The target was a transcription factor zinc-finger domain-containing protein from Planctomycetota, possibly just one domain of it: MPMPPYQVFCYTKDCKNLAKYKIAARWSDGVVGELKTYGLCCEECAGIWLERGRQRFAESGLTVGETLEPPGIYLLERGLRDQTLQRQCELEKRLLALT

The starting design was a 94-residue minibinder: DSKYKYKVIIIMRQIKPGKAAAYRPIFDKNGRPVDEVNRMDIDYNSPEDVELLKIAVETLAKAVGMSKELLEEVLEKVLKDPNGTITVDVPPSQ

Structure prediction before any mutation:
């Protein structure tokens, strides 16, 4: 019987929910691009982690040739490549409007 | 009870002195590893980044039933060496 994938829990301390979202930003050094992760979170904690990611982004130091987009919310889907994850733009707008 | 044995892989790739990318495999619903790497960039001089790395490892440890001793061993390796692959066989939890 194949081993089931392990669960991915929300990063919030003491939270028992599974992660639904990846808080991340597109990073590139001009040659390769990757999705830089700021946290994994459940729907309830998405606002908290988006704000933490944006603060961390504001403090980022980049070297020559690097680019980093502001963090967004991506729907976490097991087995998909980071480049194919769907960005949750409407959720971002809603959560940022509440702050 | 009959539990699965997990193999945990954490890859630390040093980007420059004091900075590393942490990667771990993502597994599909059939338990097969996928090609994607869940990148997390860590500045070892940033307490906030170090805490995020700890949270990521602790969350994984909870998911796979890692003992306290094993978790402490993994954390020590991850926090000490910005360049290396950590492979851990996690026995079934009780």

Let me walk you around the site. The binder's first helix lay against the target's aromatic Y6, F9, Y11 and W49, while its strands and a loop met the target's charged E34, K36 and R81. Every structure and outcome here was predicted by computer, and none was measured. Each candidate was built on the best design so far, which I'll call the working design, and substitutions always refer to the binder.

As a variant of the starting design, R24→Y + P25→R + R32→E + T59→N was predicted to bind about equally well. On the first helix, the new asparagine hydrogen-bonded to the backbone of target F9 and, like the threonine, touched target Y11. The other new side chains found no lasting partner. The pose shifted, and nothing was carried forward.

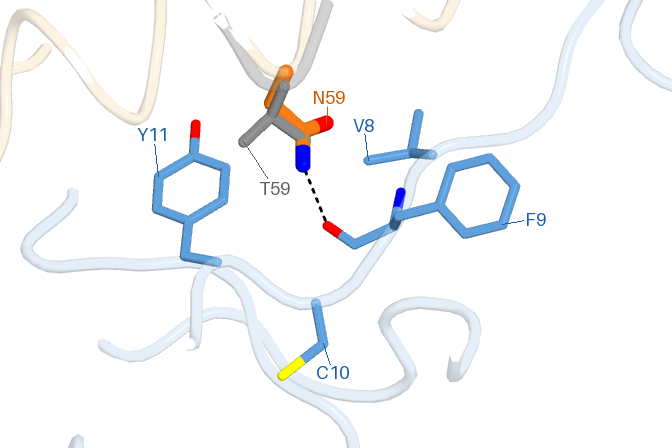
T59→N beside target F9 and Y11, with the old side chain gray, the new one orange and target residues blue. These views use one predicted model apiece and draw its polar contacts as dashes; the description keeps to bonds found in a majority of the models.

In simulations of the complex, Y23→L + D28→E + D41→I + L52→F was predicted to bind less favorably than the working design and was dropped. Leucine at 23, on the second strand, lacked the hydroxyl to keep tyrosine's hydrogen bond to target E34. On the helix, phenylalanine at 52 stayed against target W49 but traded target Y11 for R56. Either change could have contributed.

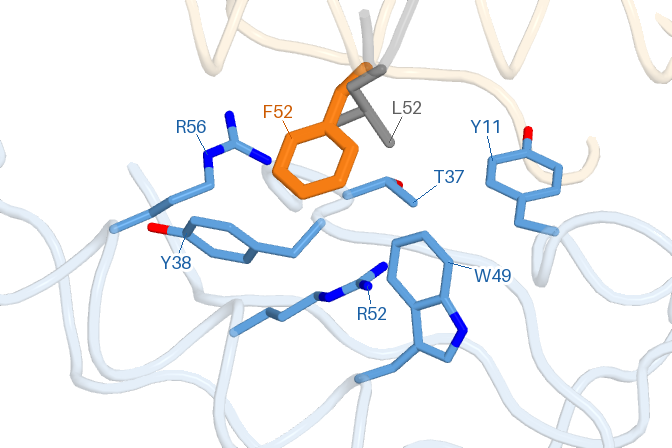
L52→F among target Y11, W49, R52 and R56.

I'd call D35→Q + V37→L neutral for predicted binding, and it wasn't kept. On the third strand, glutamine at 35 still rested against target R81 but gave up aspartate's salt bridge, while position 37 only grazed the target with either side chain. That salt bridge seemed dispensable.

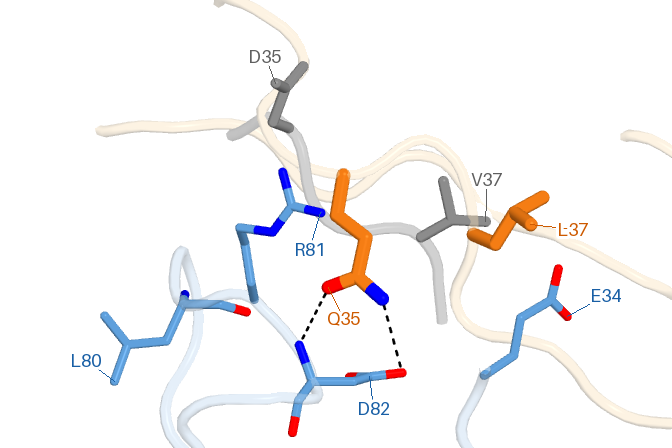
D35→Q + V37→L near target E34, R81 and D82.

T59→N + A63→S gave a stronger predicted binder, which became the working design. Asparagine at 59 again bonded to the backbone of target F9, preserving threonine's contacts with target F9 and Y11. One helical turn along, serine at 63 lost alanine's contact with target F9 but hydrogen-bonded to the backbone of target Q7. Small polar side chains plausibly suited this stretch of accessible backbone, though neither substitution was tested alone.

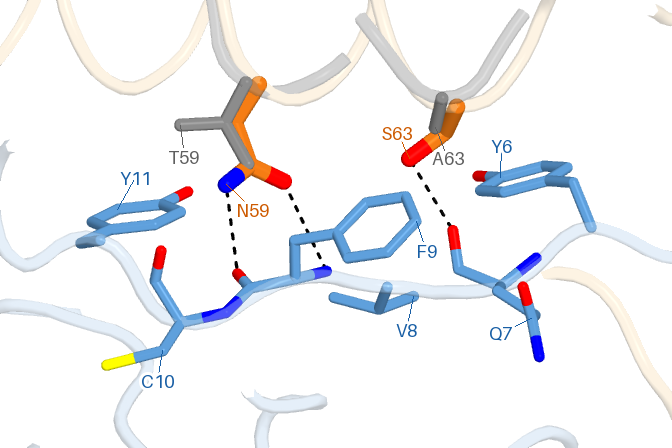
T59→N + A63→S along target Y6, Q7, F9 and Y11.

In the modelled complex, P33→L + D35→H + L52→I + E72→K bound more favorably, and all four were carried forward. Leucine at loop position 33 reached target R81, where proline had made no stable contact. Histidine at 35 gave up the salt bridge to that arginine and settled against target Y6 and V8. Isoleucine at 52 kept target W49 and exchanged target Y11 for R52, while position 72 stayed out of the interface. The pose shifted, and binder R24 gained a hydrogen bond to target Y11. Better packing may explain the gain, but the credit belongs to the group.

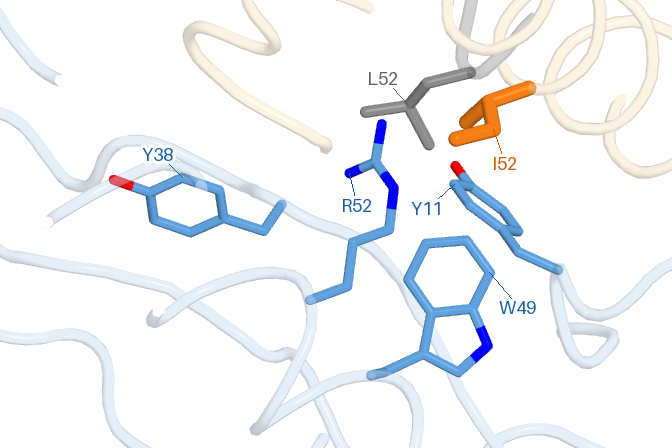
L52→I among target Y11, Y38, W49 and R52.

R24→K + S63→N was a heavy loser in the predictions. Lysine at 24, on the second strand, dropped arginine's hydrogen bond to target Y11. Asparagine at 63 still touched target Y6 and Q7 but lost serine's bond to the backbone, perhaps because the larger amide fitted poorly. Binder Y6 also lost its bond to the backbone of target P5.

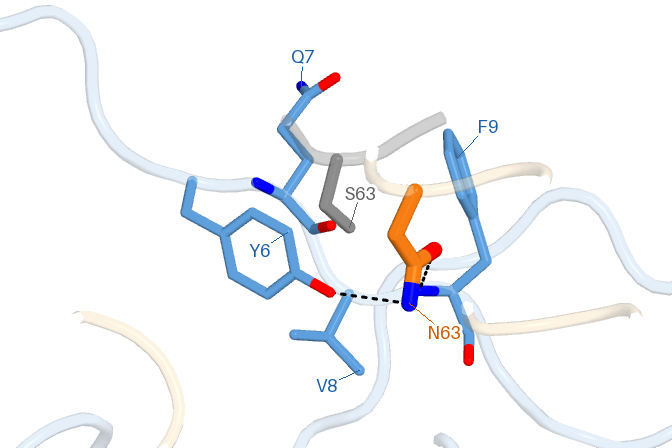
S63→N beside target Y6, Q7, V8 and F9.

Compared with the working design, E36→Q + V37→L + I52→V + I55→Q was a weaker predicted binder. Glutamate at 36, on the third strand, had made a salt bridge with target R81 and hydrogen bonds with target K22 and D82. Glutamine only brushed that region, so removing the like charge near target D82 apparently didn't make up for the losses. Positions 37, 52 and 55 also let go of target T37, R52 and K13, respectively.

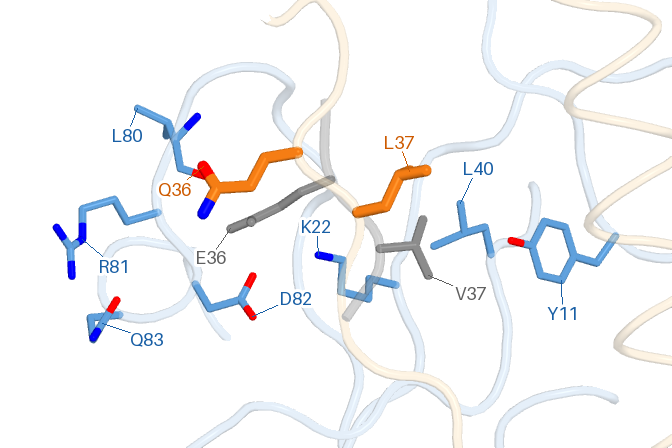
E36→Q + V37→L near target K22, R81 and D82.

In simulation, Y6→E + E36→R + N59→A + L60→D was predicted to bind far less favorably. Arginine at 36 reversed the charge that had paired with target R81. Alanine at 59 couldn't make asparagine's bonds to the backbone of target F9 and C10, and glutamate at 6 lost the bond to target P5. Aspartate at 60 replaced a leucine that had hardly met the target, and may have unsettled the binder's own fold. The pose moved too, so I can't single out a cause.

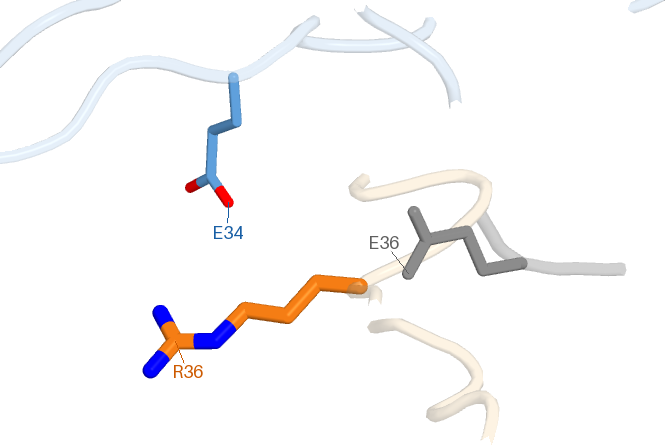
E36→R with target E34, the old binder overlaid on the new pose.

I'd call Y6→V + E36→D + D41→Y + I52→E a big loser for predicted binding. Aspartate at 36 kept the charge but none of glutamate's contacts, suggesting that reach mattered. On the fourth strand, tyrosine at 41 gained target W27 and a backbone pairing with target L35, but forfeited the salt bridge to target K36. In the shifted pose, glutamate at 52 left target W49 to pair with target R56, and valine at 6 lost hold altogether.

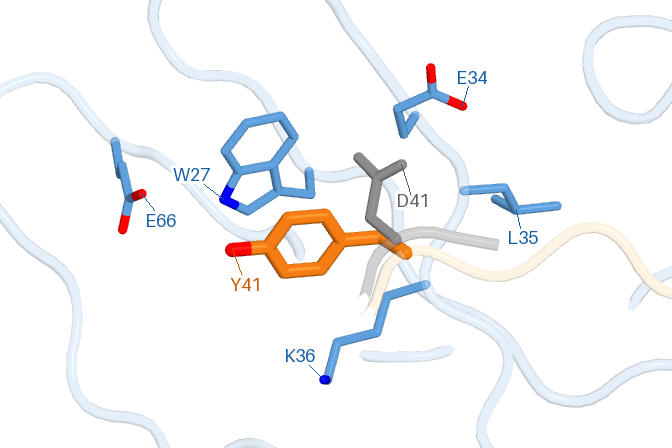
D41→Y near target W27, L35 and K36, the old binder overlaid on the new pose.

As a variant of the working design, D28→E + E36→A + R39→K + K62→R was predicted to bind more weakly. Alanine at 36 lost the network around target R81. Lysine at loop position 39 preserved the backbone pairing with target T37, but not arginine's salt bridge to target E34 or its contacts with target W27 and K36. Position 28 came away from target P4 and the pose shifted, though position 62 stayed on target F9.

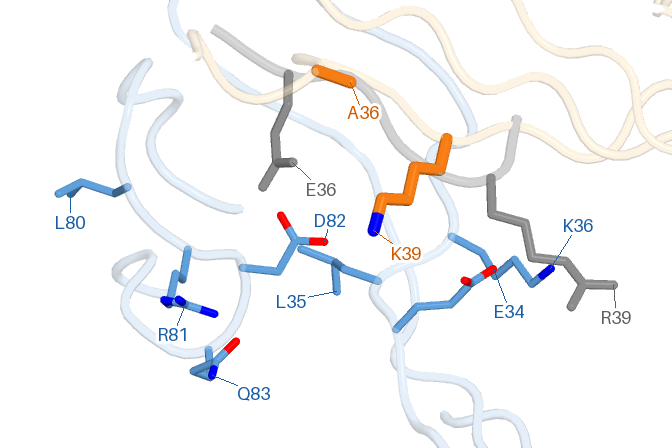
E36→A + R39→K near target E34, K36, R81 and D82.

In the computed complex, D41→Y + I55→L + A56→S + K62→R bound much less favorably. Tyrosine at 41 again reached target W27 at the expense of the salt bridge to target K36, and again the pose shifted and binder Y23 lost target E34. On the helix, leucine at 55 lost target K13, and serine at 56 only skimmed target Y11, where alanine had nestled. The repetition made the tyrosine a suspect, although it was never tried alone.

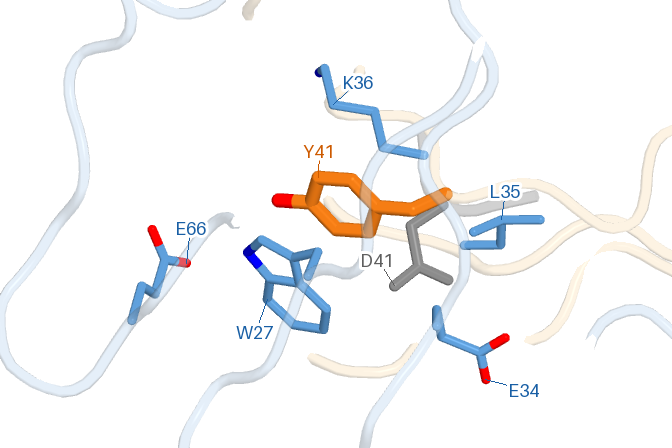
D41→Y beside target W27, E34 and K36, the old binder overlaid on the new pose.

R32→I + I55→W came out of the predictions a loser by a wide margin. Isoleucine at 55 had touched both Y11 and K13 of the target, whereas tryptophan kept only the lysine. Loop position 32 had scarcely been involved, so I suspect the bulky ring fitted poorly. Farther off, binder V37 and N38 lost contacts with target T37.

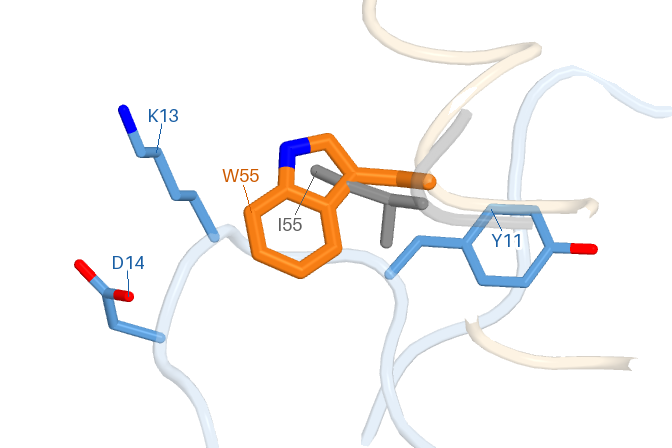
I55→W beside target Y11, K13 and D14.

On its own, D41→E made a stronger predicted binder and joined the working design. Both aspartate and glutamate lay against target K36 and formed a salt bridge with it, so the contacts didn't explain the gain. The extra methylene may have let the carboxylate meet the lysine with less strain.

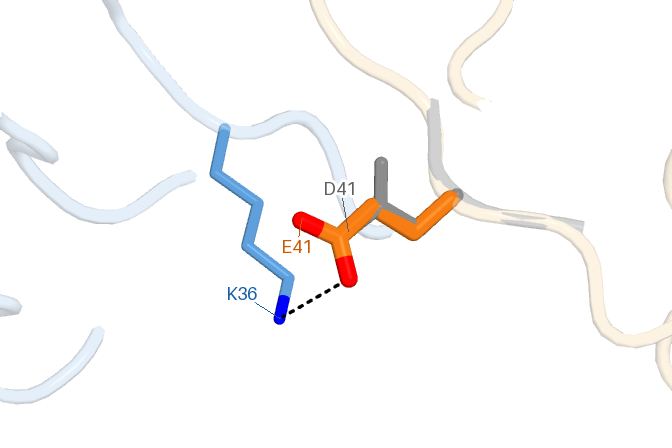
D41→E beside target K36.

In the modelled complex, R39→I + D49→E bound far less favorably than that new working design. Arginine at 39 had rested on target W27 and K36, formed a salt bridge with target E34 and paired backbones with target T37. In a shifted pose, isoleucine offered only a backbone hydrogen bond to target Y11, a short, uncharged side chain presumably being a poor stand-in. On the helix, glutamate at 49 kept the salt bridge to target R56 but lost aspartate's other partner, target R52.

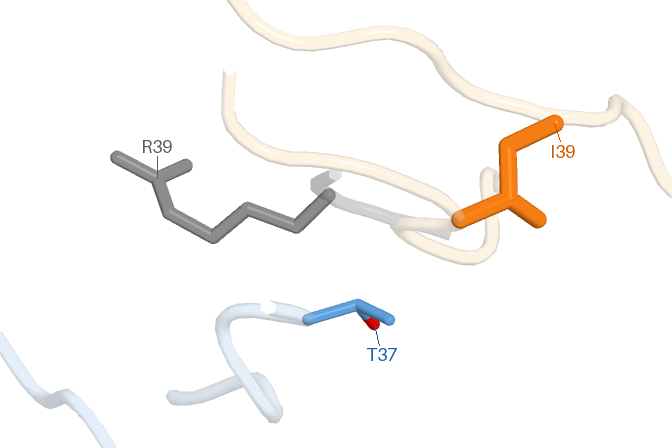
R39→I near target T37, the old binder overlaid on the new pose.

I'd call L33→I + K62→F a loser for modelled binding. Isoleucine at 33 lost leucine's contact with target R81, while phenylalanine at 62 sat against target F9 just as lysine had. The pose shifted as well. Branching nearer the backbone may have suited the loop less, though the phenylalanine could share the blame.

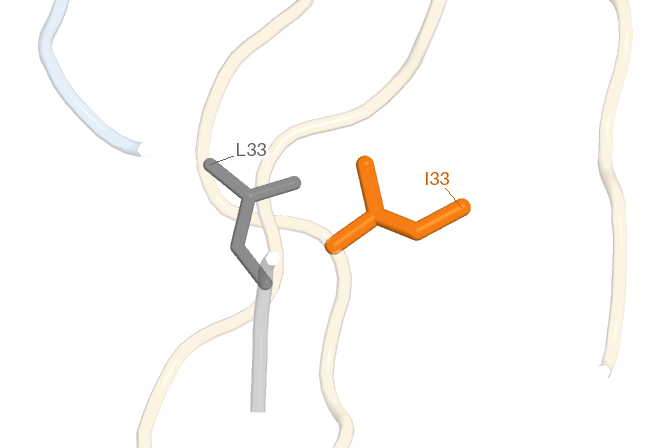
L33→I, the old binder overlaid on the new pose, with no target residue near enough to draw.

Against the working design, Y4→F + R24→Q was predicted to be about as effective, and it wasn't adopted. Position 4 had no lasting contact either way. Glutamine at 24 lost the hydrogen bond to target Y11 at little apparent cost. That suggests the earlier fall with R24→K + S63→N owed more to position 63, although lysine and glutamine needn't behave alike.

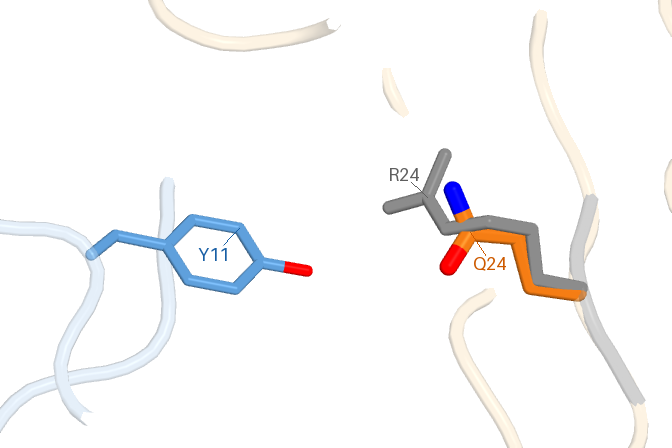
R24→Q beside target Y11.

In the computed complex, M40→L bound about as favorably as the working design, which stayed unchanged. On the fourth strand, methionine had only brushed target Y11 and T37, and leucine made similarly glancing contact with target T37 and Y38. This position seemed to accept either hydrophobic side chain.

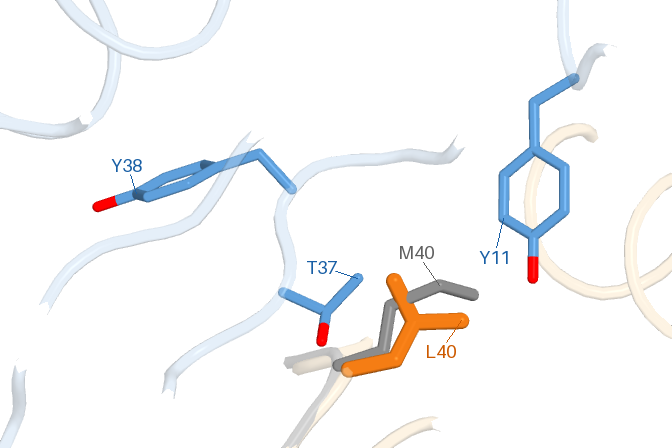
M40→L near target Y11, T37 and Y38.

So the best design carried P33→L + D35→H + D41→E + L52→I + T59→N + A63→S + E72→K. It was predicted to bind far better than the start, with a confidently modelled interface.

Here is its sequence: DSKYKYKVIIIMRQIKPGKAAAYRPIFDKNGRLVHEVNRMEIDYNSPEDVEILKIAVENLAKSVGMSKELLKEVLEKVLKDPNGTITVDVPPSQ

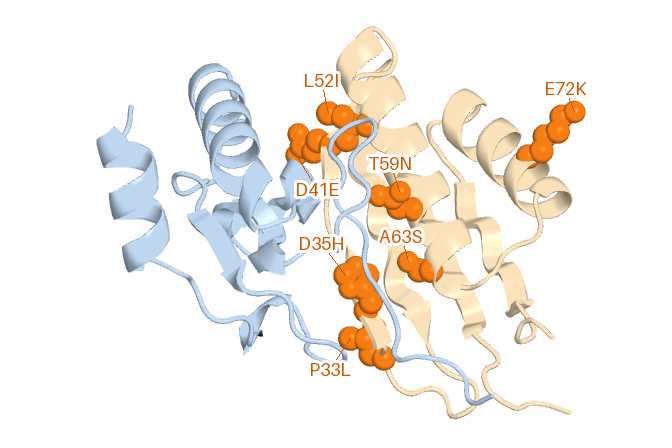
The whole final complex, with the target pale blue, the binder pale orange and the substituted side chains as orange spheres.

What, then, did this target want? Along the binder's first helix, the predictions favored small polar groups that could bond to target backbone: asparagine at 59 for target F9 and C10, together with serine at 63 for target Q7. They favored compact hydrophobic side chains nearby, with binder I52 on target W49 and binder I55 and A56 on target Y11. Binder E48 and D49 supplied acids for the patch formed by target R52 and R56.

Across the strands and loops, they favored matched charges with enough reach: binder E36 for target R81, binder R39 for target E34, and binder E41 for target K36, the only gain traced to a single substitution. Around these, binder Y23 bonded to target E34, binder L33 leaned on target R81, and binder H35 covered target Y6 and V8. Binder positions 4, 24 and 40 tolerated some change.

The predictions argued against replacing binder E36 or R39, even with the same charge, against removing the acid at 41, and against tryptophan at 55 or asparagine at 63. Those substitutions all came in groups, so each warning remains an inference, best supported at position 36, where every candidate that gave up the glutamate was predicted to bind less well.